The surface this binder covers on its target, a bacterial toxin, is a hydrophobic patch of strand and loop, flanked by helices and edged with lysines and arginines. Nothing here is measured: structures and binding effects alike are computational predictions.

Target: MKQFKWDSTKNAWLKKNRGISFEDILLDIQNGKLLDKVETSNPEKYPGQKIFIVDHDGYCVLVPHIEIDAMIFLKTLFPSRVATKIYKSMLTTASVKKGGKGDR

Starting binder: MESKEEEKRRKIKEILKELLEEFRKILSKNGGKSKKILKKLEKIIEEAISAASVSEAFFKMIPLDEVIDEALKEKLMKTNDDSFFIFLLKILQ

Co-folded model of the target and the binder:
């Protein structure tokens, strides 16, 4: 299992200015709200960098991060209307009837 | 005939072009004060539009975070232009 890390000053700024923290993102991921992992075809330009697409309360948040060995360093997060429009069908499927696992 | 990846690429370009057009209207009305920051935002959006894939468009959008952070710090210091601030919030949403 990889360890998640981040800059505490950046996290405090995100909480204050964007109303969402890296802890919120970890909870979303633990609750199965990770919609996609975006990788670059240009690793020389973006070495080790990837992007999580996360469903946070029905809105997509992009989470750029660096993965090195057993560590994931979360760089930042920002909500994205562009991503929300692109991933909309996955949001609709994920948000329906999540009252219980396998509930039919 | 159009694949799901091609459709996503067309959609992301369309969305980004709409964003760029709105941004250029703001840029033409706002001289001087935040010109450098506004030019950085314009360049980032243009590069995302030219991306060869949806993945690369998302990667090209990452610098928006730093430029928005810079713009918010400048607003806290001296700016009174609410339309610039509202536009930045639209990018975040």
């Amino acid at each position: 299992m990889k360890q998640f890390k981040w800059d505490s000053t950046k996290n405090a700024w995100l909480k204050k200015n964007r109303g969402i923290s890296f802890e919120d993102i970890l909870l979303d991921i633990q609750n199965g709200k990770l919609l996609d992992k975006v990788e670059t075809s240009n690793p020389e330009k973006y070495p080790g960098q990837k992007i999580f697409i996360v469903d946070h309360d029905g809105y997509c948040v992009l989470v750029p991060h660096i993965e090195i060995d057993a560590m994931i360093f979360l760089k930042t997060l920002f909500p994205s209307r562009v991503a929300t429009k692109i991933y909309k069908s996955m949001l609709t499927t994920a948000s329906v009837k999540k009252g219980g696992k396998g509930d039919r | 005939m159009e694949s799901k990846e091609e459709e996503k690429r067309r959609k992301i370009k369309e969305i980004l072009k709409e964003l760029l057009e709105e941004f250029r209207k703001i840029l033409s009305k706002n001289g001087g004060k935040s010109k450098k920051i506004l030019k950085k935002l314009e360049k980032i959006i243009e590069e995302a539009i030219s991306a060869a894939s949806v993945s690369e468009a998302f990667f090209k959008m990452i610098p928006l975070d730093e430029v928005i952070d810079e713009a918010l710090k400048e607003k806290l210091m001296k700016t009174n232009d609410d339309s610039f601030f509202i536009f930045l919030l639209k990018i975040l949403q």

The binder's third helix lays F58, F59 and I62 across the patch, around target V38 and I51. At the edges, binder E56 hydrogen-bonds to target T40 and S41, and binder D65 pairs with target K10 and R18. The first helix rests against target V82, K85 and I86, while the binder's terminal Q93 makes backbone hydrogen bonds with target Y59 and R81. Every swap is in the binder, and each design is built on the current lead, initially this starting sequence.

S55→L/F59→T/K60→F/D69→M is predicted to place far below the current lead. No reliable pose emerges. Threonine probably cannot fill the space F59 occupies between target V38, Y46 and I51, though the other swaps may share the blame.

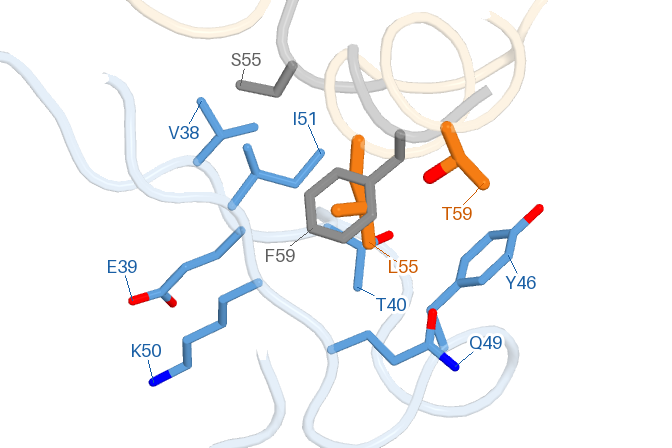
F59→T and S55→L near target V38, Y46 and I51, with old side chains gray, new ones orange and target residues blue. Only one of the repeated predictions is pictured each time, with dashes for its possible hydrogen bonds; some don't hold up in repeat predictions, and the text doesn't count them.

For K8→Y/I37→L/D69→E/L92→I, the computed call is much worse. E69 adds a salt bridge to target K10, but the binder shifts, parting D65 from target F78 and Q93 from target Y59. New contacts from the fourth helix apparently do not compensate.

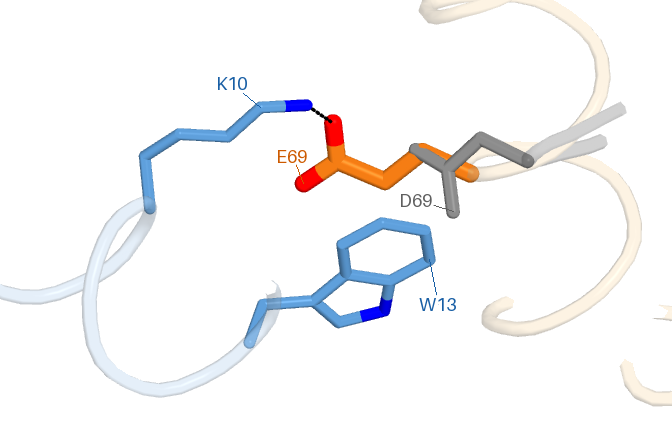
D69→E beside target K10 and W13.

My read on F59→Y/I62→M is a large predicted loss of affinity. The changes look conservative, yet the binder no longer docks convincingly. Both original residues touch target I51, so an added hydroxyl and a longer chain together may crowd that spot.

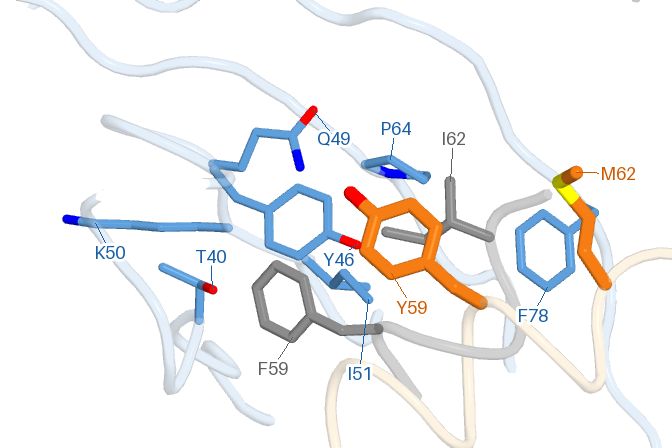
F59→Y and I62→M near target Y46, I51 and P64.

Following K8→R/E56→A, the modelled complex is much less stable. R8 only grazes target I86, where lysine lay snugly, and alanine cannot make E56's hydrogen bonds to target T40 and S41. I suspect the loss of that polar anchor matters most.

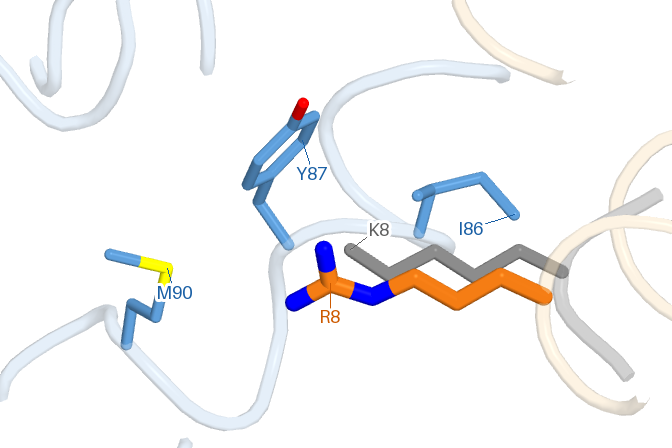
K8→R near target I86, Y87 and M90.

With L19→I/P63→D, the binder's hold is expected to tighten. Neither position had a steady contact before. Now I19 leans on target R81, and D63 forms a salt bridge with target K45 and a hydrogen bond to target Y46. Aspartate suits this positive rim, and removing proline may also ease the third helix. This becomes the current lead.

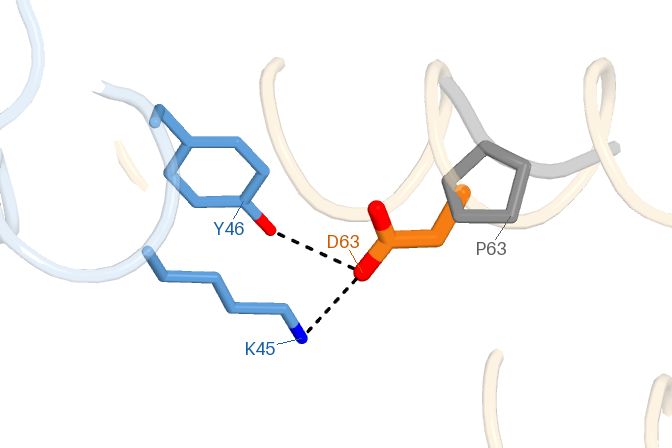
P63→D beside target K45 and Y46.

Looking at E7→R/K8→R/I62→V/L92→I, the predicted verdict is favorable. R8 now reaches target Y87 as well as I86, which strengthens the case against E56→A in the earlier pair. The smaller V62 still meets target I51, P64 and F78, while R7 and I92 contribute little directly. No swap can be credited alone, and all are carried into the current lead.

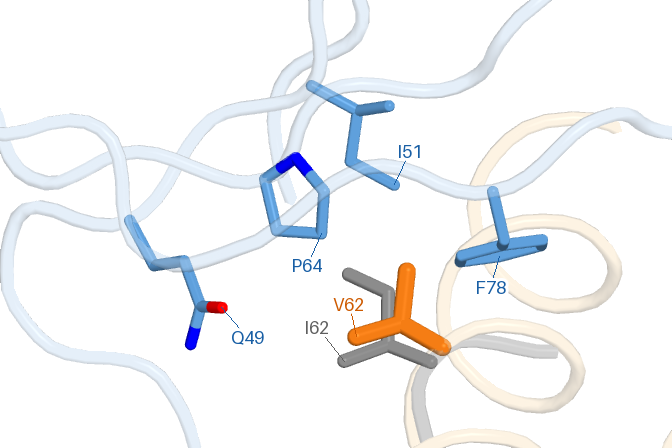
I62→V against target I51, P64 and F78.

I19→L/F58→A lands far below the current lead in the prediction. F58 nestles among target V38, L62, A83 and Y87, and alanine scarcely reaches into that pocket. The empty space is the likely cost, although going back to L19 also weakens the contact with target R81.

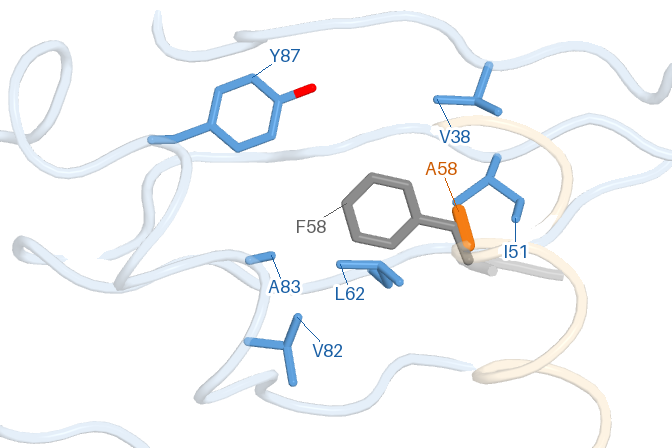
F58→A among target V38, L62, A83 and Y87.

The computed call on R8→K/I15→D/M77→K/Q93→H is worse. D15 gains a salt bridge to target K85 but gives up target V82, and K8 loses target Y87. H93 preserves the terminal backbone bonds, so I would look to the first helix's thinner packing for the cause.

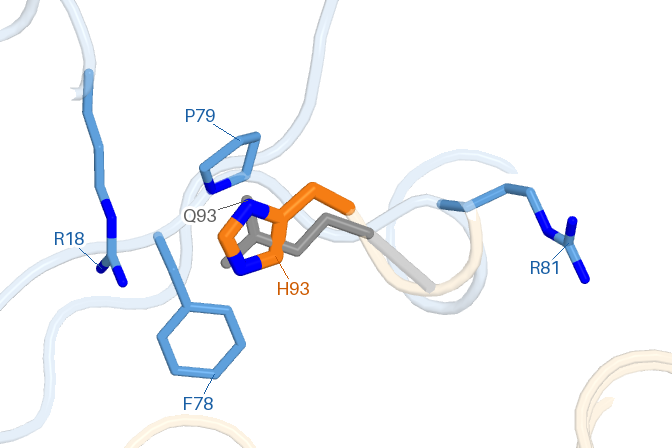
Q93→H near target R18, F78, P79 and R81.

I read I12→L/S53→A/F59→A/E66→P as a large predicted drop in affinity. The model cannot place the binder with any certainty. Alanine removes the ring at 59, and proline both forfeits E66's salt bridge to target K75 and risks kinking the third helix. Either could be enough.

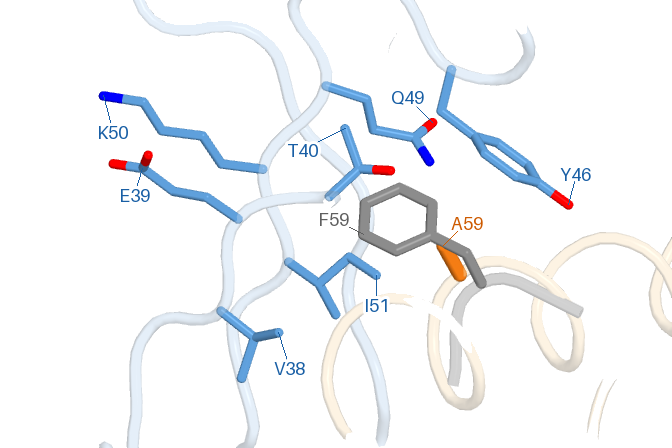
F59→A near target V38, Y46 and I51.

After M61→V/F84→M/I86→Y/Q93→H, the complex is predicted to be less stable. V61 trades target V82 for target L62 and F78, while binder V62 slips off target I51 and F78. This time H93 loses the backbone bond to target R81. The fourth-helix swaps make no steady contacts, so any effect of theirs is probably indirect.

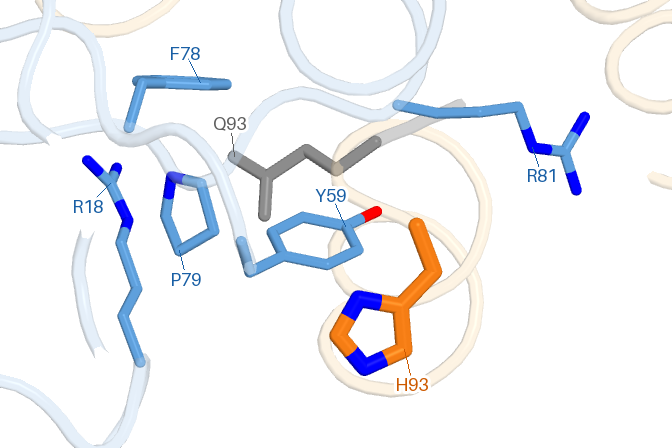
Q93→H near target Y59, F78, P79 and R81.

Given F59→K/D65→Q/D69→E/Q93→E, the modelled hold loosens. Q65 gives up the salt bridge to target R18, which E69 and E93 take over. K59, however, touches only target T40, leaving most of the ring's site vacant. Rearranging charges at the edge seems not to make up for that.

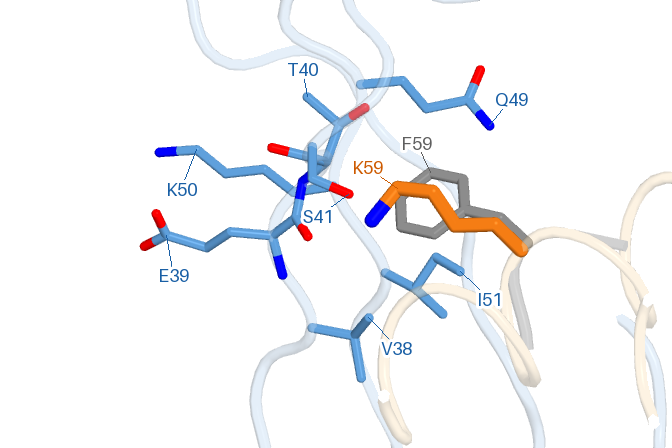
F59→K near target V38, T40 and I51.

For S53→M/F59→Y/V62→M/D63→Y, the predicted verdict is unfavorable. Here Y59 does fit, hydrogen-bonding to the target backbone at V38, T40 and Q49. But M62 exchanges target F78 for Y46, and Y63 drops aspartate's hydrogen bond to target Y46. With tyrosine and methionine both accommodated, simple crowding cannot fully explain their earlier result.

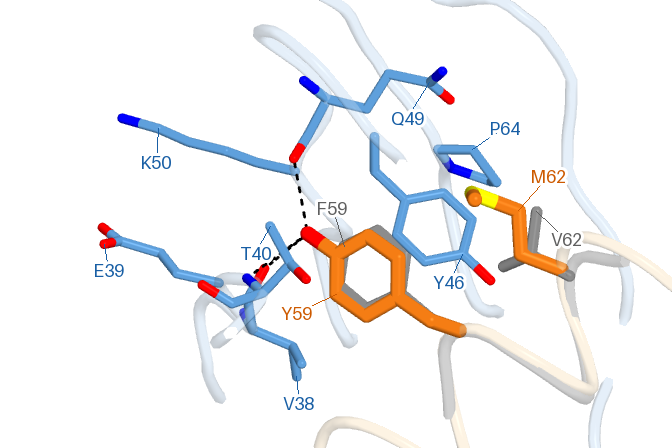
F59→Y and V62→M near target V38, T40, Y46 and P64.

Prediction puts R8→W/E18→Y/S55→Q/M61→Y far behind the current lead. There is no dependable pose to inspect. Bulky aromatics arrive where the fit may already be close, and E18's salt bridge to target K85 is no longer possible, but I cannot separate these effects.

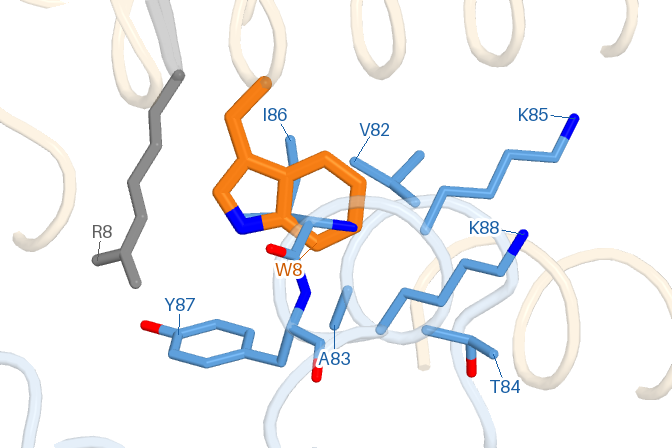
R8→W near target K85, I86 and Y87, with the variant laid onto the earlier design's pose.

On I12→E/F58→K/V62→F/D63→Q, the computed call is much worse. The docking is again uncertain. Charges replace hydrophobic residues facing target V82 and the pocket around target L62, where burial would be costly, and phenylalanine may be too large for valine's place.

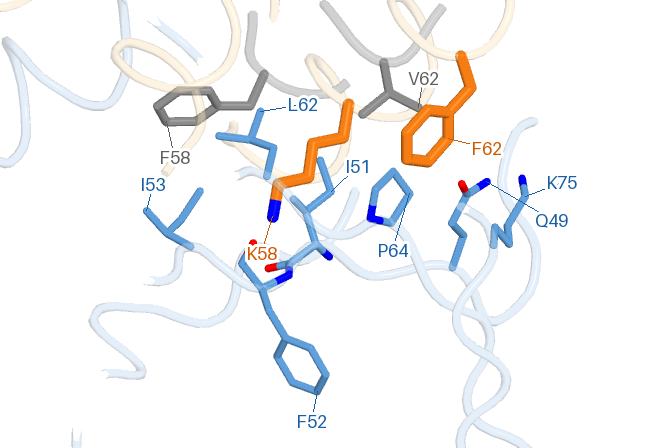
V62→F and F58→K near target I51, L62 and P64, with the variant laid onto the earlier design's pose.

My read on K11→L/I12→A/I15→E/K60→L is a predicted gain in affinity. L11 lies against target K85 and I86. E15 bridges to target R81 and K85 while keeping target V82, which the shorter D15 lost. L60 removes a positive charge beside target K45, and A12 gives up most of its packing. Better charge matching plausibly drives the gain, and the whole set joins the current lead.

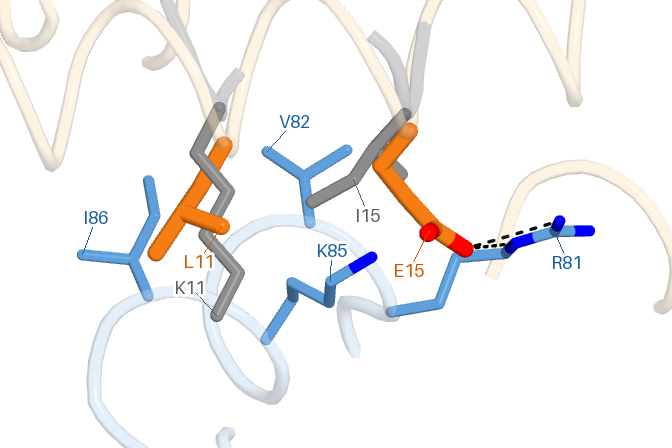
I15→E and K11→L against target R81, V82, K85 and I86.

Following E15→D/M61→V/I91→V/Q93→H, the modelled complex is far less stable. The pose moves, D15 has no steady partner, and binder residues 91 and 93 lose their backbone bonds to target R81. Glutamate's extra reach may matter, but the shift makes individual causes hard to assign.

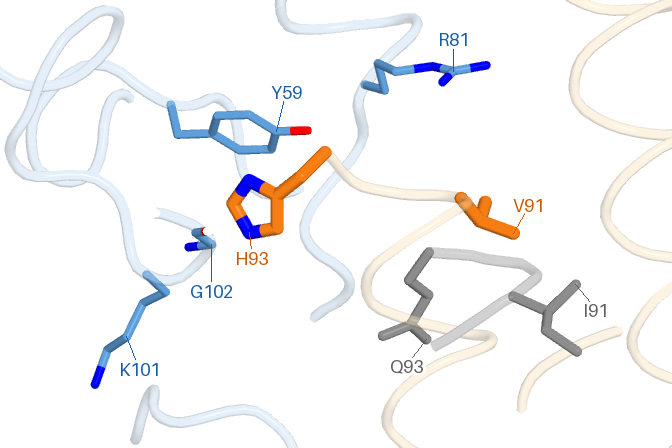
Q93→H and I91→V near target Y59 and R81, with the old binder laid onto the new pose.

With F58→A/F59→W/D65→A/L89→F, the hold is expected to loosen. A58 again vacates its pocket, W59 hydrogen-bonds to the backbone of target E39 but loses target V38, and A65 cannot pair with target R18. F89 makes new contacts with target R18, F78 and P79, which may soften the loss.

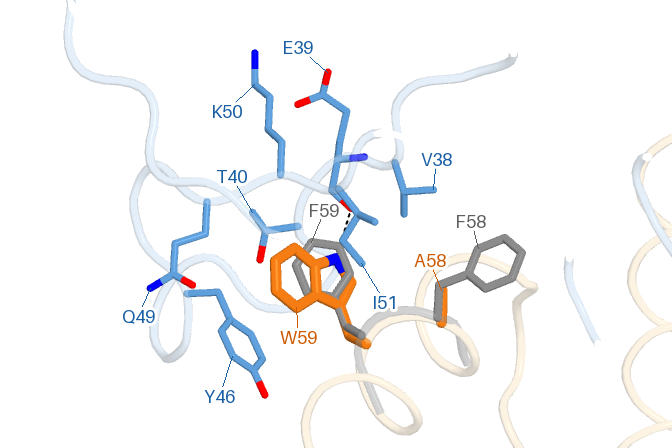
F59→W and F58→A near target V38, E39, Y46 and I51.

Looking at E15→Y/F59→L, the computed verdict is unfavorable. Y15 rests on target V82 and K85 but cannot form salt bridges. L59 keeps target Y46 and I51 while falling short of target V38, E39 and K50, suggesting that this site needs breadth as well as hydrophobicity.

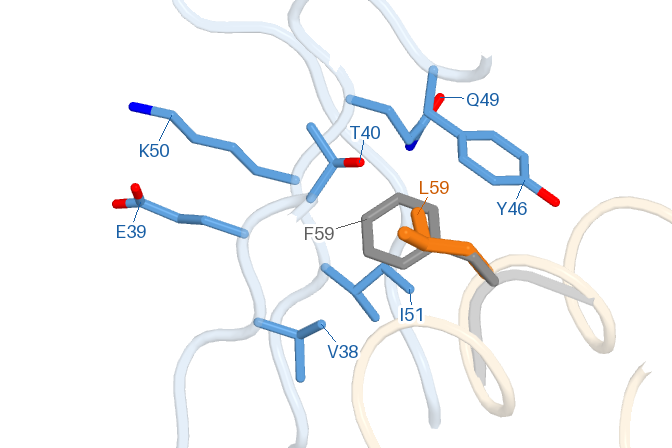
F59→L near target V38, E39, Y46, K50 and I51.

E18→R/F58→R/F59→Y/E66→Q is predicted to rank far below the current lead. No trustworthy pose is found. R18 on the binder would face a like charge in target R81, R58 would put charge in the hydrophobic pocket, and Q66 cannot form the salt bridge to target K75.

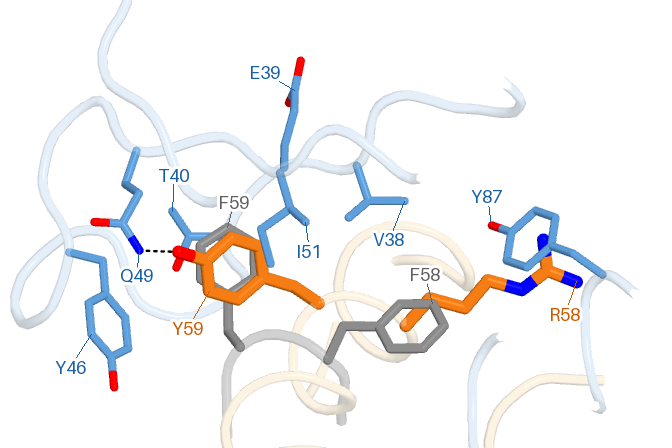
F59→Y and F58→R near target V38, Y46, I51 and Y87.

The best design overall combines L19→I/P63→D, E7→R/K8→R/I62→V/L92→I and K11→L/I12→A/I15→E/K60→L. It is predicted to bind far better than the start, with a confidently modelled interface.

Final binder: MESKEERRRRLAKEELKEILEEFRKILSKNGGKSKKILKKLEKIIEEAISAASVSEAFFLMVDLDEVIDEALKEKLMKTNDDSFFIFLLKIIQ

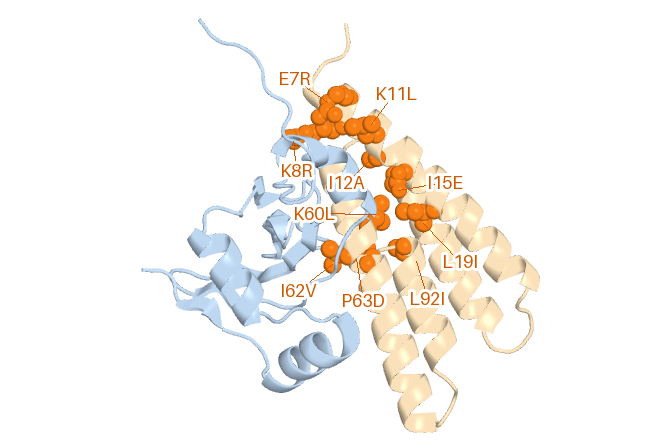
The whole final complex, with the target pale blue, the binder pale orange and side chains that differ from the start as orange spheres.

For this target, the predictions favor a hydrophobic center on the binder's third helix: F58 in the pocket lined by target V38, I53, L62 and Y87, F59 spread between target V38, Y46 and I51, and a compact valine at 62. Every design replacing either phenylalanine fares worse, though always alongside other swaps.

Around that center they favor acidic side chains facing the target's positive rim. Binder E15, E18 and E22 gather at target R81, while binder D63, D65, E66 and D69 meet target K45, R18, K75 and K10, respectively. Binder E56 supplies hydrogen bonds to target T40 and S41, L11 and R8 cover target I86, with R8 also pairing with target D36, and the binder's C-terminal backbone fastens to target Y59 and R81.

They argue against small or charged residues at binder positions 58 and 59, against shortening or neutralizing E15, and against positive charge facing target K45 or R81. An extra contact at the edge is not expected to repay a gap in the center.